Scientist: The target is a DNA-directed RNA polymerase from Pentapetalae.

Target sequence: MSGEEEENAAELKIGDEFLKAKCLMNCEVSLILEHKYEQLQQMSEDPMNQVSQVFEKSLQYVKRFSRYKNPDAVRQVRELLSRYQLAEFELCVLGNLCPETVEEAIAMVPSIKSRGRGHDDEAIEKMLNDMSLIKKFE

Starting minibinder: GSRRLARRFLRRVAEDPSGFLSAFVEAETEEELEDVFRRFLGGDPDEDPDLSYEEFLEDLLDVAEEYPVPPDIVTIIIVGLLILISS

Structure prediction before any mutation:
Amino acid sequence: MSGEEEENAAELKIGDEFLKAKCLMNCEVSLILEHKYEQLQQMSEDPMNQVSQVFEKSLQYVKRFSRYKNPDAVRQVRELLSRYQLAEFELCVLGNLCPETVEEAIAMVPSIKSRGRGHDDEAIEKMLNDMSLIKKFE
Amino acid sequence: GSRRLARRFLRRVAEDPSGFLSAFVEAETEEELEDVFRRFLGGDPDEDPDLSYEEFLEDLLDVAEEYPVPPDIVTIIIVGLLILISS
Repeated sequence: MSGEEEENAAELKIGDEFLKAKCLMNCEVSLILEHKYEQLQQMSEDPMNQVSQVFEKSLQYVKRFSRYKNPDAVRQVRELLSRYQLAEFELCVLGNLCPETVEEAIAMVPSIKSRGRGHDDEAIEKMLNDMSLIKKFE
Repeated sequence: GSRRLARRFLRRVAEDPSGFLSAFVEAETEEELEDVFRRFLGGDPDEDPDLSYEEFLEDLLDVAEEYPVPPDIVTIIIVGLLILISS
């Protein structure tokens, strides 16, 4: 099963999309909110429907703290991190905080070195370098 | 008002951000999600129990940077409140 279900979620009510968002990085939440914002602004059936002020403030906050802005870069980071044996919270913390060194990554998410997951320092360093390259060329 | 509740909520999440995250991730229904938020709101008998989540989120966003809540936790709070507002 891939992440292709996101295309169907774009037609759902705002609440349905956000239930899935609790498993996403800030940059992924930002893209979902941005898409929804554009959708709400282009509703032709009721021109009096405006995007609520709280929704706009929410979008601004999430965008401000997103480390990746380009949709292709966001997809690449998700694909990269998915290659490692990471729990959802570990993936999200790494994608949100983008540690620069192995020491920082372990300090933020000590569990990535546990349970025989095969995450030695070399593997973690490669992951962080690849994340940095995605950021550099986004 | 809801601003005083937003400040209390942020303070309590700042004191236990991993506890909030664990509870949020374990919530599988909107009722369970609302229970998580109510736990971190705490109770004061003199406060208004009729909370508007829209006003609460707006007030929370106005004061969020005054508290040492990590931005990824604030994003989770935002997502949770938008779910509750939409339900």

Every structure and binding effect here is predicted by computer, not measured.

Can I order the binder with tryptophan in place of Phe24 and tyrosine in place of both Asp72 and Val74 without worrying about losing binding?

Colleague: No, predicted binding drops sharply. Phe24 and Asp72 only graze the target, while Val74 rests against its Tyr61. The larger rings may crowd the interface, but the variant has no reliable pose to show it.

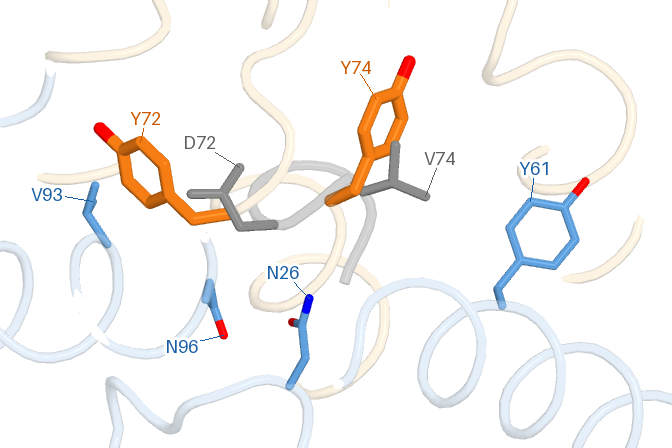
Tyrosines in place of Asp72 and Val74 near target Asn26, Tyr61, Val93 and Asn96, with old side chains gray, new ones orange and target residues blue. Each close-up shows one of several predicted models, with close polar atoms joined by dashes; the text goes by what most predictions agree on, which may be fewer bonds.

Scientist: Could arginine in place of Ala27, phenylalanine in place of Leu57 and lysine in place of Asp72 cost the binder some grip?

Colleague: Yes, the predicted grip loosens greatly. Leu57 originally meets target Val54, and the other two hardly touch the target. Added bulk or positive charge could be responsible, but the new placement is too uncertain to tell.

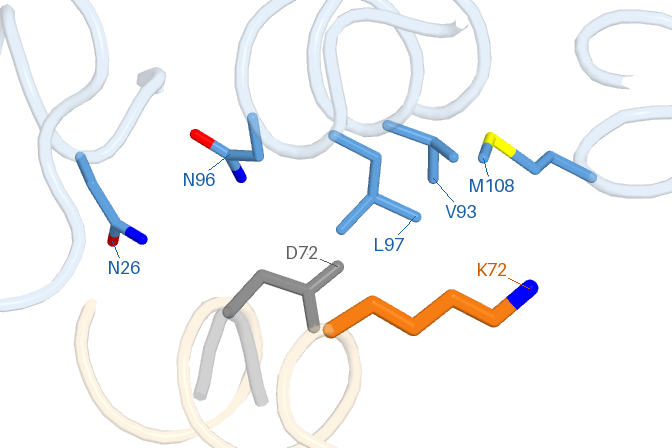
Lysine in place of Asp72, near target Asn26, Val93 and Asn96.

Scientist: Would phenylalanine in place of Glu65 and isoleucine in place of Leu82 bind less well than the starting template?

Colleague: Yes, far less well in the prediction. Glu65's salt bridge to target Arg64 disappears, and phenylalanine finds no lasting partner. Position 82 shifts from target Leu33 to Ile14 and Phe18. Either change could matter.

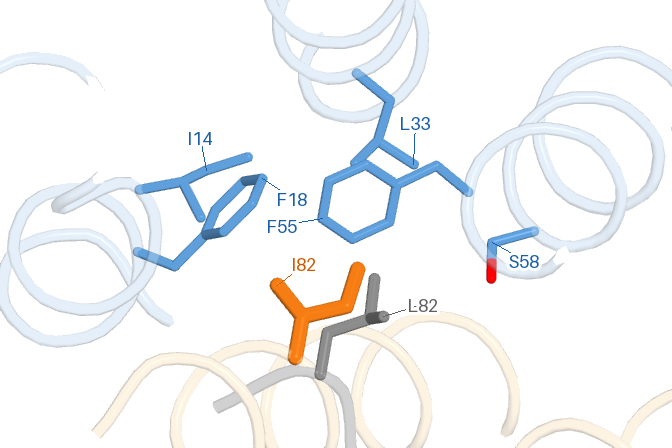
Isoleucine in place of Leu82, near target Ile14, Phe18 and Leu33.

Scientist: Can I safely order aspartate in place of both Ile78 and Ile83?

Colleague: No, expect much weaker binding, with no dependable pose. Both isoleucines sit on the binder's fifth helix, Ile78 against target Ser58 and Tyr61, Ile83 against target Phe18 and Leu19. Burying charges on this largely hydrophobic surface is probably costly.

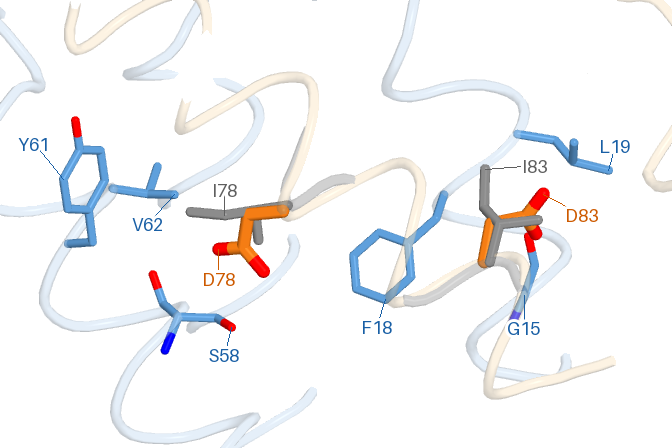
Aspartates in place of Ile78 and Ile83, overlaid on the earlier pose near target Phe18, Leu19, Ser58 and Tyr61.

Scientist: Could serine in place of Glu65, leucine in place of Pro71 and tryptophan in place of Ile83 weaken the grip?

Colleague: Yes, the computed grip is far looser, and the arrangement uncertain. Serine cannot form the salt bridge to target Arg64. The other replacements may disturb Pro71's fit against target Phe65 and Ile83's against Phe18 and Leu19.

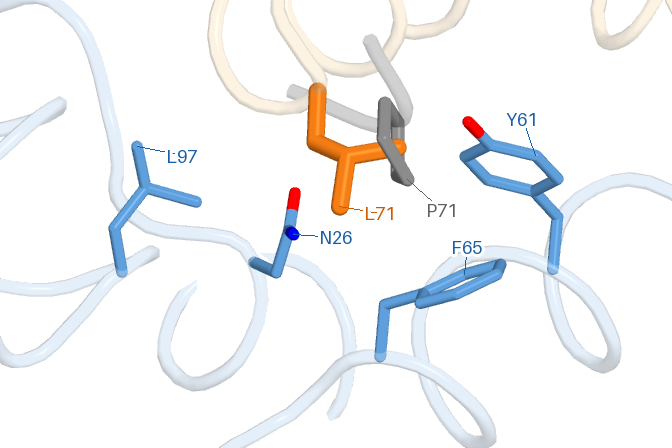
Leucine in place of Pro71, near target Tyr61 and Phe65.

Scientist: Would aspartate in place of Glu54, threonine in place of Asp62 and alanine in place of Ser86 bind less well?

Colleague: Yes, it is predicted to bind less well. The shorter aspartate only brushes target Val54, and threonine gives up the salt bridge to target Lys57. Position 86 also loses its faint contact with target Ile14 and Gly15.

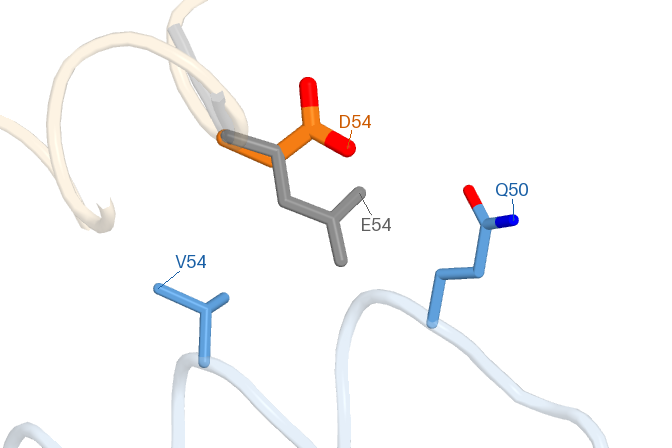
Aspartate in place of Glu54, near target Gln50 and Val54, with the old binder overlaid on the new pose.

Scientist: Can I order aspartate in place of Leu57, tyrosine in place of Leu61 and leucine in place of Val74 without risking binding?

Colleague: No, binding likely falls steeply, and no trustworthy pose emerges. On the binder's fourth helix, Leu57 covers target Val54, and Leu61 lies against target Lys57, Ser58 and Tyr61. Val74 shares that tyrosine. Charge and extra bulk plausibly spoil this patch.

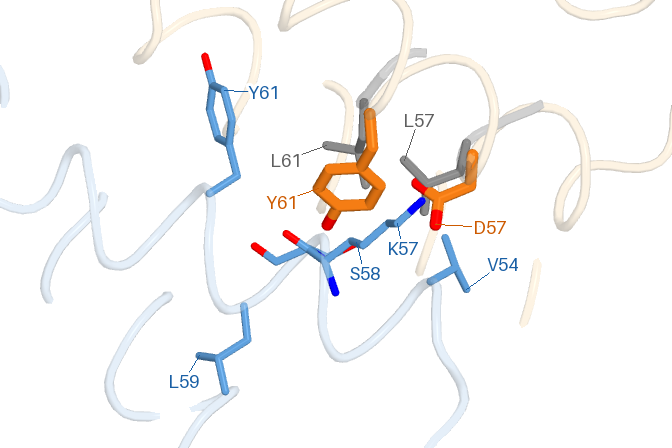
Aspartate in place of Leu57 and tyrosine in place of Leu61, overlaid on the earlier pose near target Val54, Lys57 and Tyr61.

Scientist: Could leucine in place of Ala27, aspartate in place of Glu54 and alanine in place of Val74 cost some grip?

Colleague: Yes, a great deal, by prediction. Shorter side chains at 54 and 74 may lose hold of target Val54 and Tyr61, while leucine adds bulk near target Lys22. Without a credible pose, that remains inference.

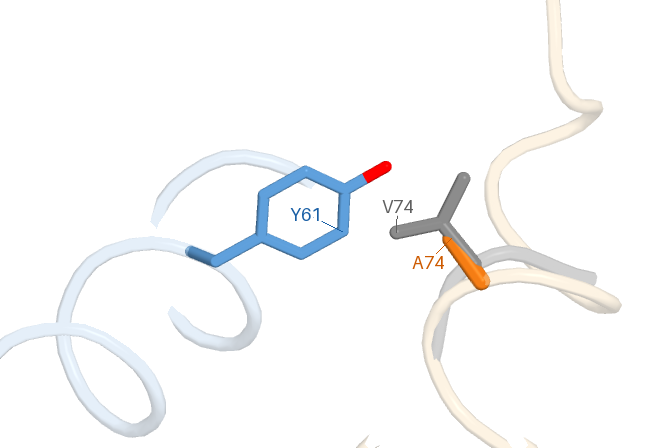
Alanine in place of Val74, beside target Tyr61.

Scientist: Would arginine in place of Glu26 and glutamine in place of Ile76 bind less well than the template?

Colleague: No, it is predicted to bind better, and becomes the template. Neither original residue has a stable target contact, nor does Arg26. Gln76, however, lies against target Cys23 and hydrogen-bonds to the backbone of Cys23 and Leu24. An amide suits a loop's exposed backbone, so it is the likelier contributor, though it is not tested alone.

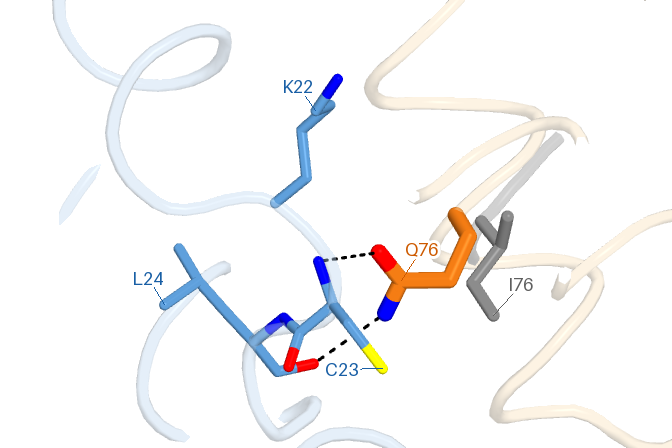
Glutamine in place of Ile76, beside target Lys22, Cys23 and Leu24.

Scientist: Can I order tyrosine in place of Phe24, serine in place of Thr29 and asparagine in place of Ser86 without losing binding?

Colleague: Yes, predicted binding improves, and all three carry forward. Like Phe24 in the template, Tyr24 touches target Lys22 and makes a backbone hydrogen bond to it, but it also reaches Cys23. Asn86 settles against target Ile14 and Phe18, where serine had no lasting contact. Position 29 still has none, so the wider coverage from the other two may explain the gain.

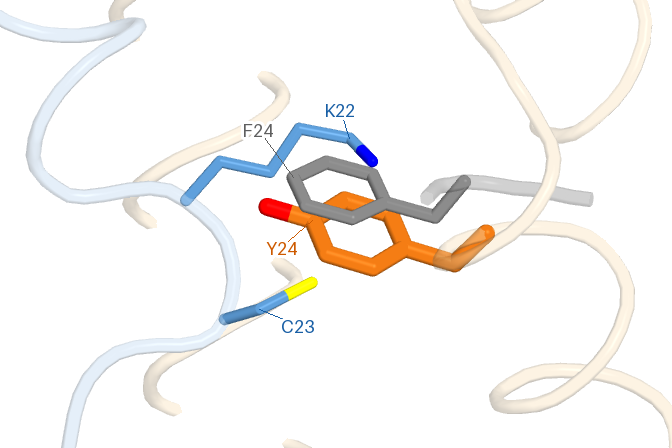
Tyrosine in place of Phe24, beside target Lys22 and Cys23.

Scientist: Could aspartate in place of Ser29, alanine in place of Glu30 and methionine in place of Leu41 loosen the grip?

Colleague: No, the predicted grip tightens, making this the template. These positions, in a binder loop and the third helix, make no consistent target contact before or after, so contacts don't explain it.

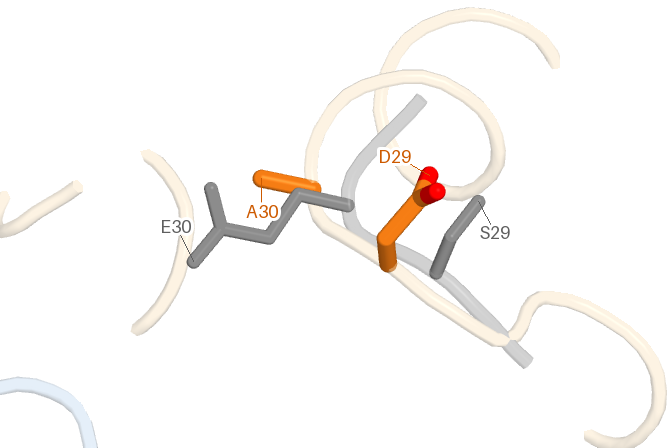
Aspartate in place of Ser29 and alanine in place of Glu30, with no target residue close enough to draw.

Scientist: Would methionine in place of Glu58 and isoleucine in place of Leu82 bind less well?

Colleague: Yes, much less well, as modelled. Methionine touches target Gln53, Val54 and Lys57 but forfeits the salt bridge to that lysine. Isoleucine keeps target Phe18 and Phe55 and loses Leu33, perhaps because it branches closer to the backbone. The binder's Ile78 and Asn86 also lose packing.

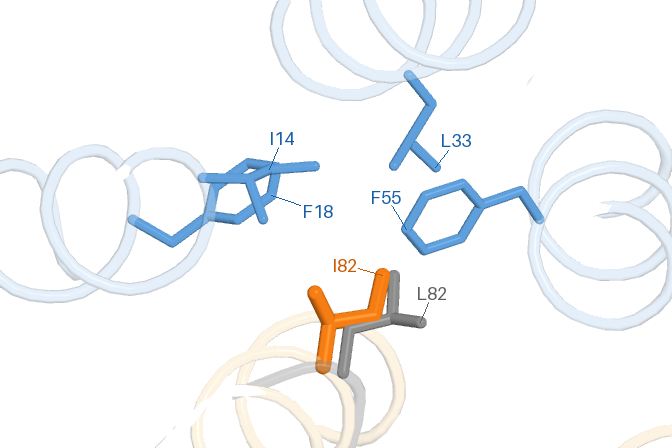
Isoleucine in place of Leu82, among target Phe18, Leu33 and Phe55.

Scientist: Can I safely order lysine in place of Glu54, glutamate in place of Pro71 and histidine in place of Leu82?

Colleague: No, predicted binding drops heavily. Positions 54 and 71 still meet target Val54 and Phe65. Histidine hydrogen-bonds to target Ser58 but leaves Phe18 and Leu33, probably a poor trade in a hydrophobic pocket. The binder's Tyr24 and Val25 also lose target Cys23.

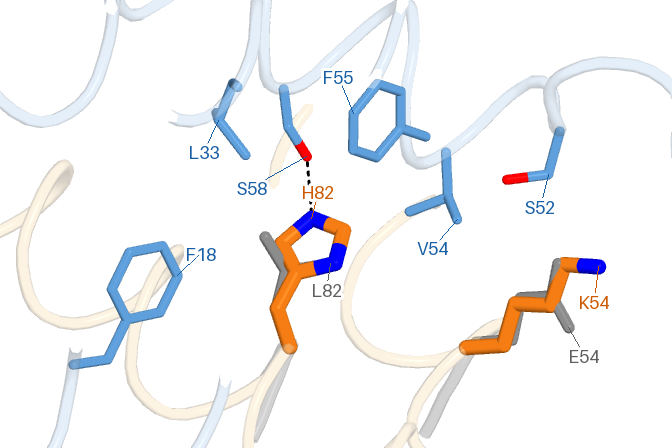
Histidine in place of Leu82 and lysine in place of Glu54, near target Phe18, Val54, Phe55 and Ser58.

Scientist: Could tyrosine in place of Pro71, methionine in place of Leu82 and arginine in place of Asn86 cost some grip?

Colleague: Yes, the modelled grip is much weaker. Tyrosine keeps target Phe65, adds Asn26 and Leu97, and hydrogen-bonds to Asn96's backbone, while methionine keeps leucine's partners. But arginine abandons target Ile14 and Phe18, and the binder's Ile78 loses target Ser58. Those losses may outweigh the additions.

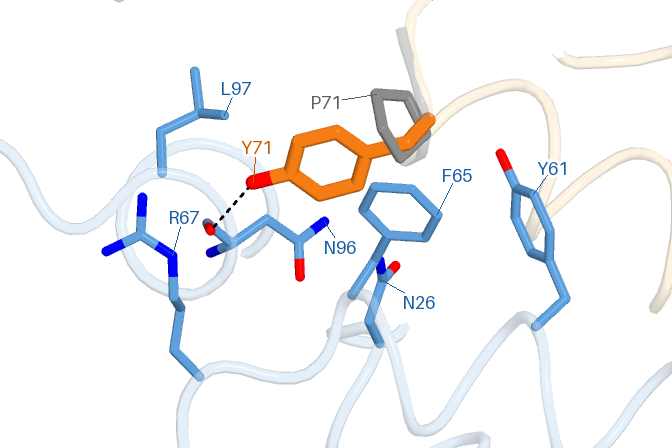
Tyrosine in place of Pro71, near target Asn26, Phe65, Asn96 and Leu97.

Scientist: Would isoleucine in place of Pro71, alanine in place of Asp72 and phenylalanine in place of Leu82 bind less well?

Colleague: Yes, far less well by prediction. Isoleucine adds target Tyr61 and alanine adds target Val93. Phenylalanine gains target Ile14 and Ser58 but loses Leu33, and the binder's contacts with the target's Lys22 loop rearrange. Losing proline, which suits the start of a helix, might also hurt.

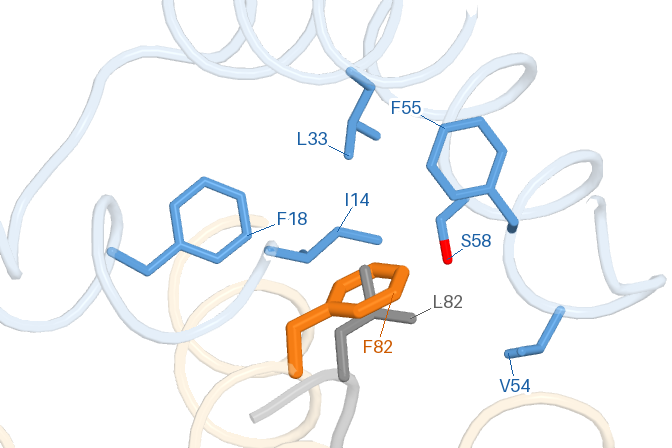
Phenylalanine in place of Leu82, among target Ile14, Phe18, Leu33 and Phe55.

Scientist: Can I order alanine in place of Val25, glutamine in place of Glu65 and methionine in place of Ile78 without worry?

Colleague: No, binding likely suffers badly. Position 25 loses target Cys23 and its backbone hydrogen bond to Lys22. Neutral glutamine gives up the salt bridge to target Arg64, and methionine trades target Tyr61 for Val62. The binder's Glu58 loses its salt bridge too.

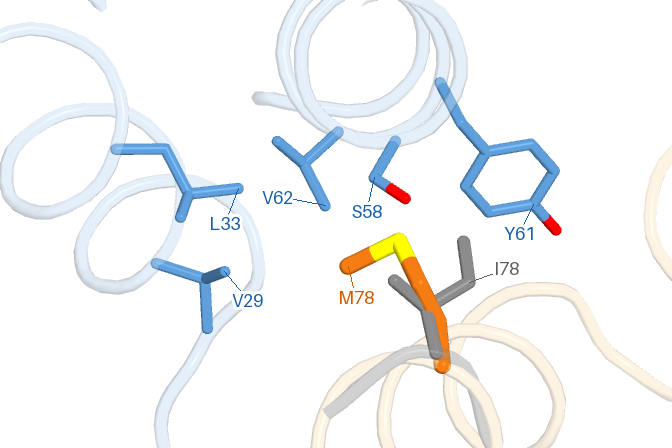
Methionine in place of Ile78, near target Ser58, Tyr61 and Val62.

Scientist: Could methionine in place of Pro71, glutamine in place of Ile78 and tyrosine in place of Val79 weaken the grip?

Colleague: Yes, the predicted grip loosens markedly. Methionine adds target Tyr61, and glutamine keeps isoleucine's partners, though it is more polar. Tyrosine moves from target Ala21, Lys22 and Val29 to Phe18 and Leu24. Its bulk may displace the target's loop, since the binder's Tyr24 loses hold there.

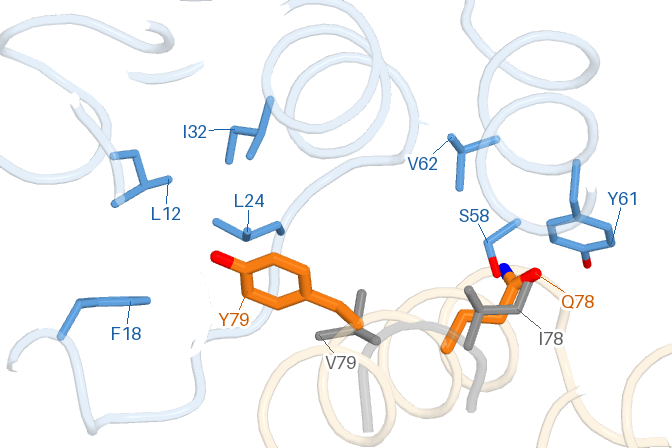
Tyrosine in place of Val79 and glutamine in place of Ile78, near target Phe18, Leu24, Ser58 and Tyr61.

Scientist: Would leucine in place of Glu58, phenylalanine in place of Leu61 and glutamate in place of Gln76 bind less well?

Colleague: Yes, the computed loss is large. Leucine adds target Gln53 but cannot form the salt bridge to Lys57, and the binder's Thr75 loses target Val62. Phe61 and Glu76 keep their predecessors' partners, although a charge beside the target's backbone may be costlier to bury than an amide.

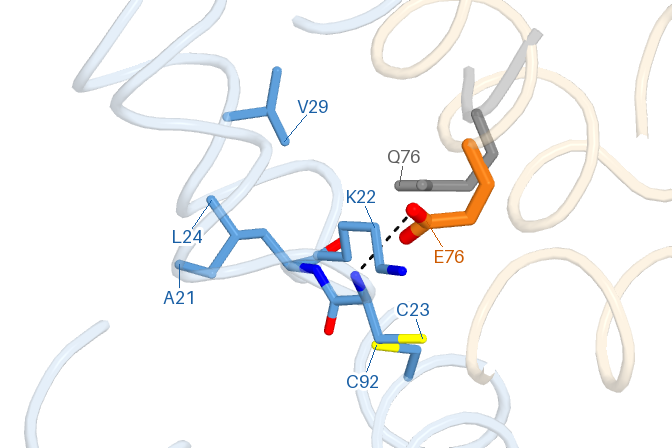
Glutamate in place of Gln76, beside target Lys22, Cys23 and Leu24.

Scientist: Which design is best overall, and what does this target want?

Colleague: The template carrying Tyr24, Arg26, Asp29, Ala30, Met41, Gln76 and Asn86 is predicted to bind far better than the start, with a confidently modelled interface.

Its sequence: GSRRLARRFLRRVAEDPSGFLSAYVRAEDAEELEDVFRRFMGGDPDEDPDLSYEEFLEDLLDVAEEYPVPPDIVTQIIVGLLILINS

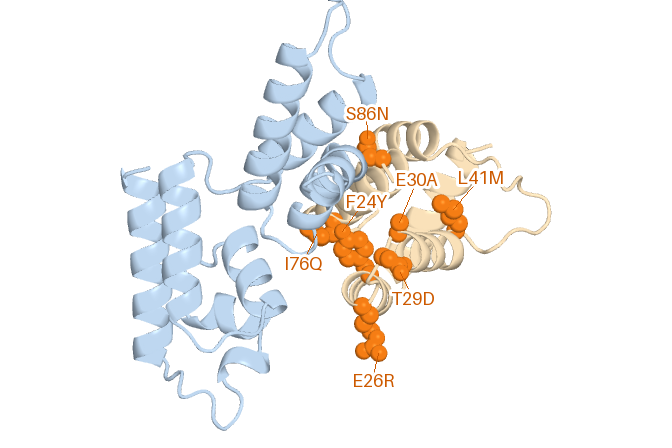
The final complex, with target pale blue, binder pale orange and side chains that differ from the start as orange spheres.

Colleague: The predictions favor modestly sized hydrophobic side chains at the center. The binder's Leu61, Val74 and Ile78 surround target Tyr61, Pro71 meets target Phe65, Val79 meets target Val29, and Leu82 and Ile83 cover target Phe18, with Leu82 also reaching Leu33 and Phe55.

Around that center they favor acids: Glu58 and Asp62 for target Lys57, and Glu65 for target Arg64. The binder's Tyr24, Val25, Ala27 and Gln76 hold the target's Lys22 to Leu24 loop through hydrogen bonds involving backbone atoms. Thr75 hydrogen-bonds to target Asn26, and Asn86 extends coverage to target Ile14.

They disfavor charges or larger rings in the center, losing the salt bridges, and replacing Pro71 or Leu82, even with similar chemistry. Because replacements come in groups, each preference is an inference, and the predicted gains all come from changing positions with little or no contact at the start.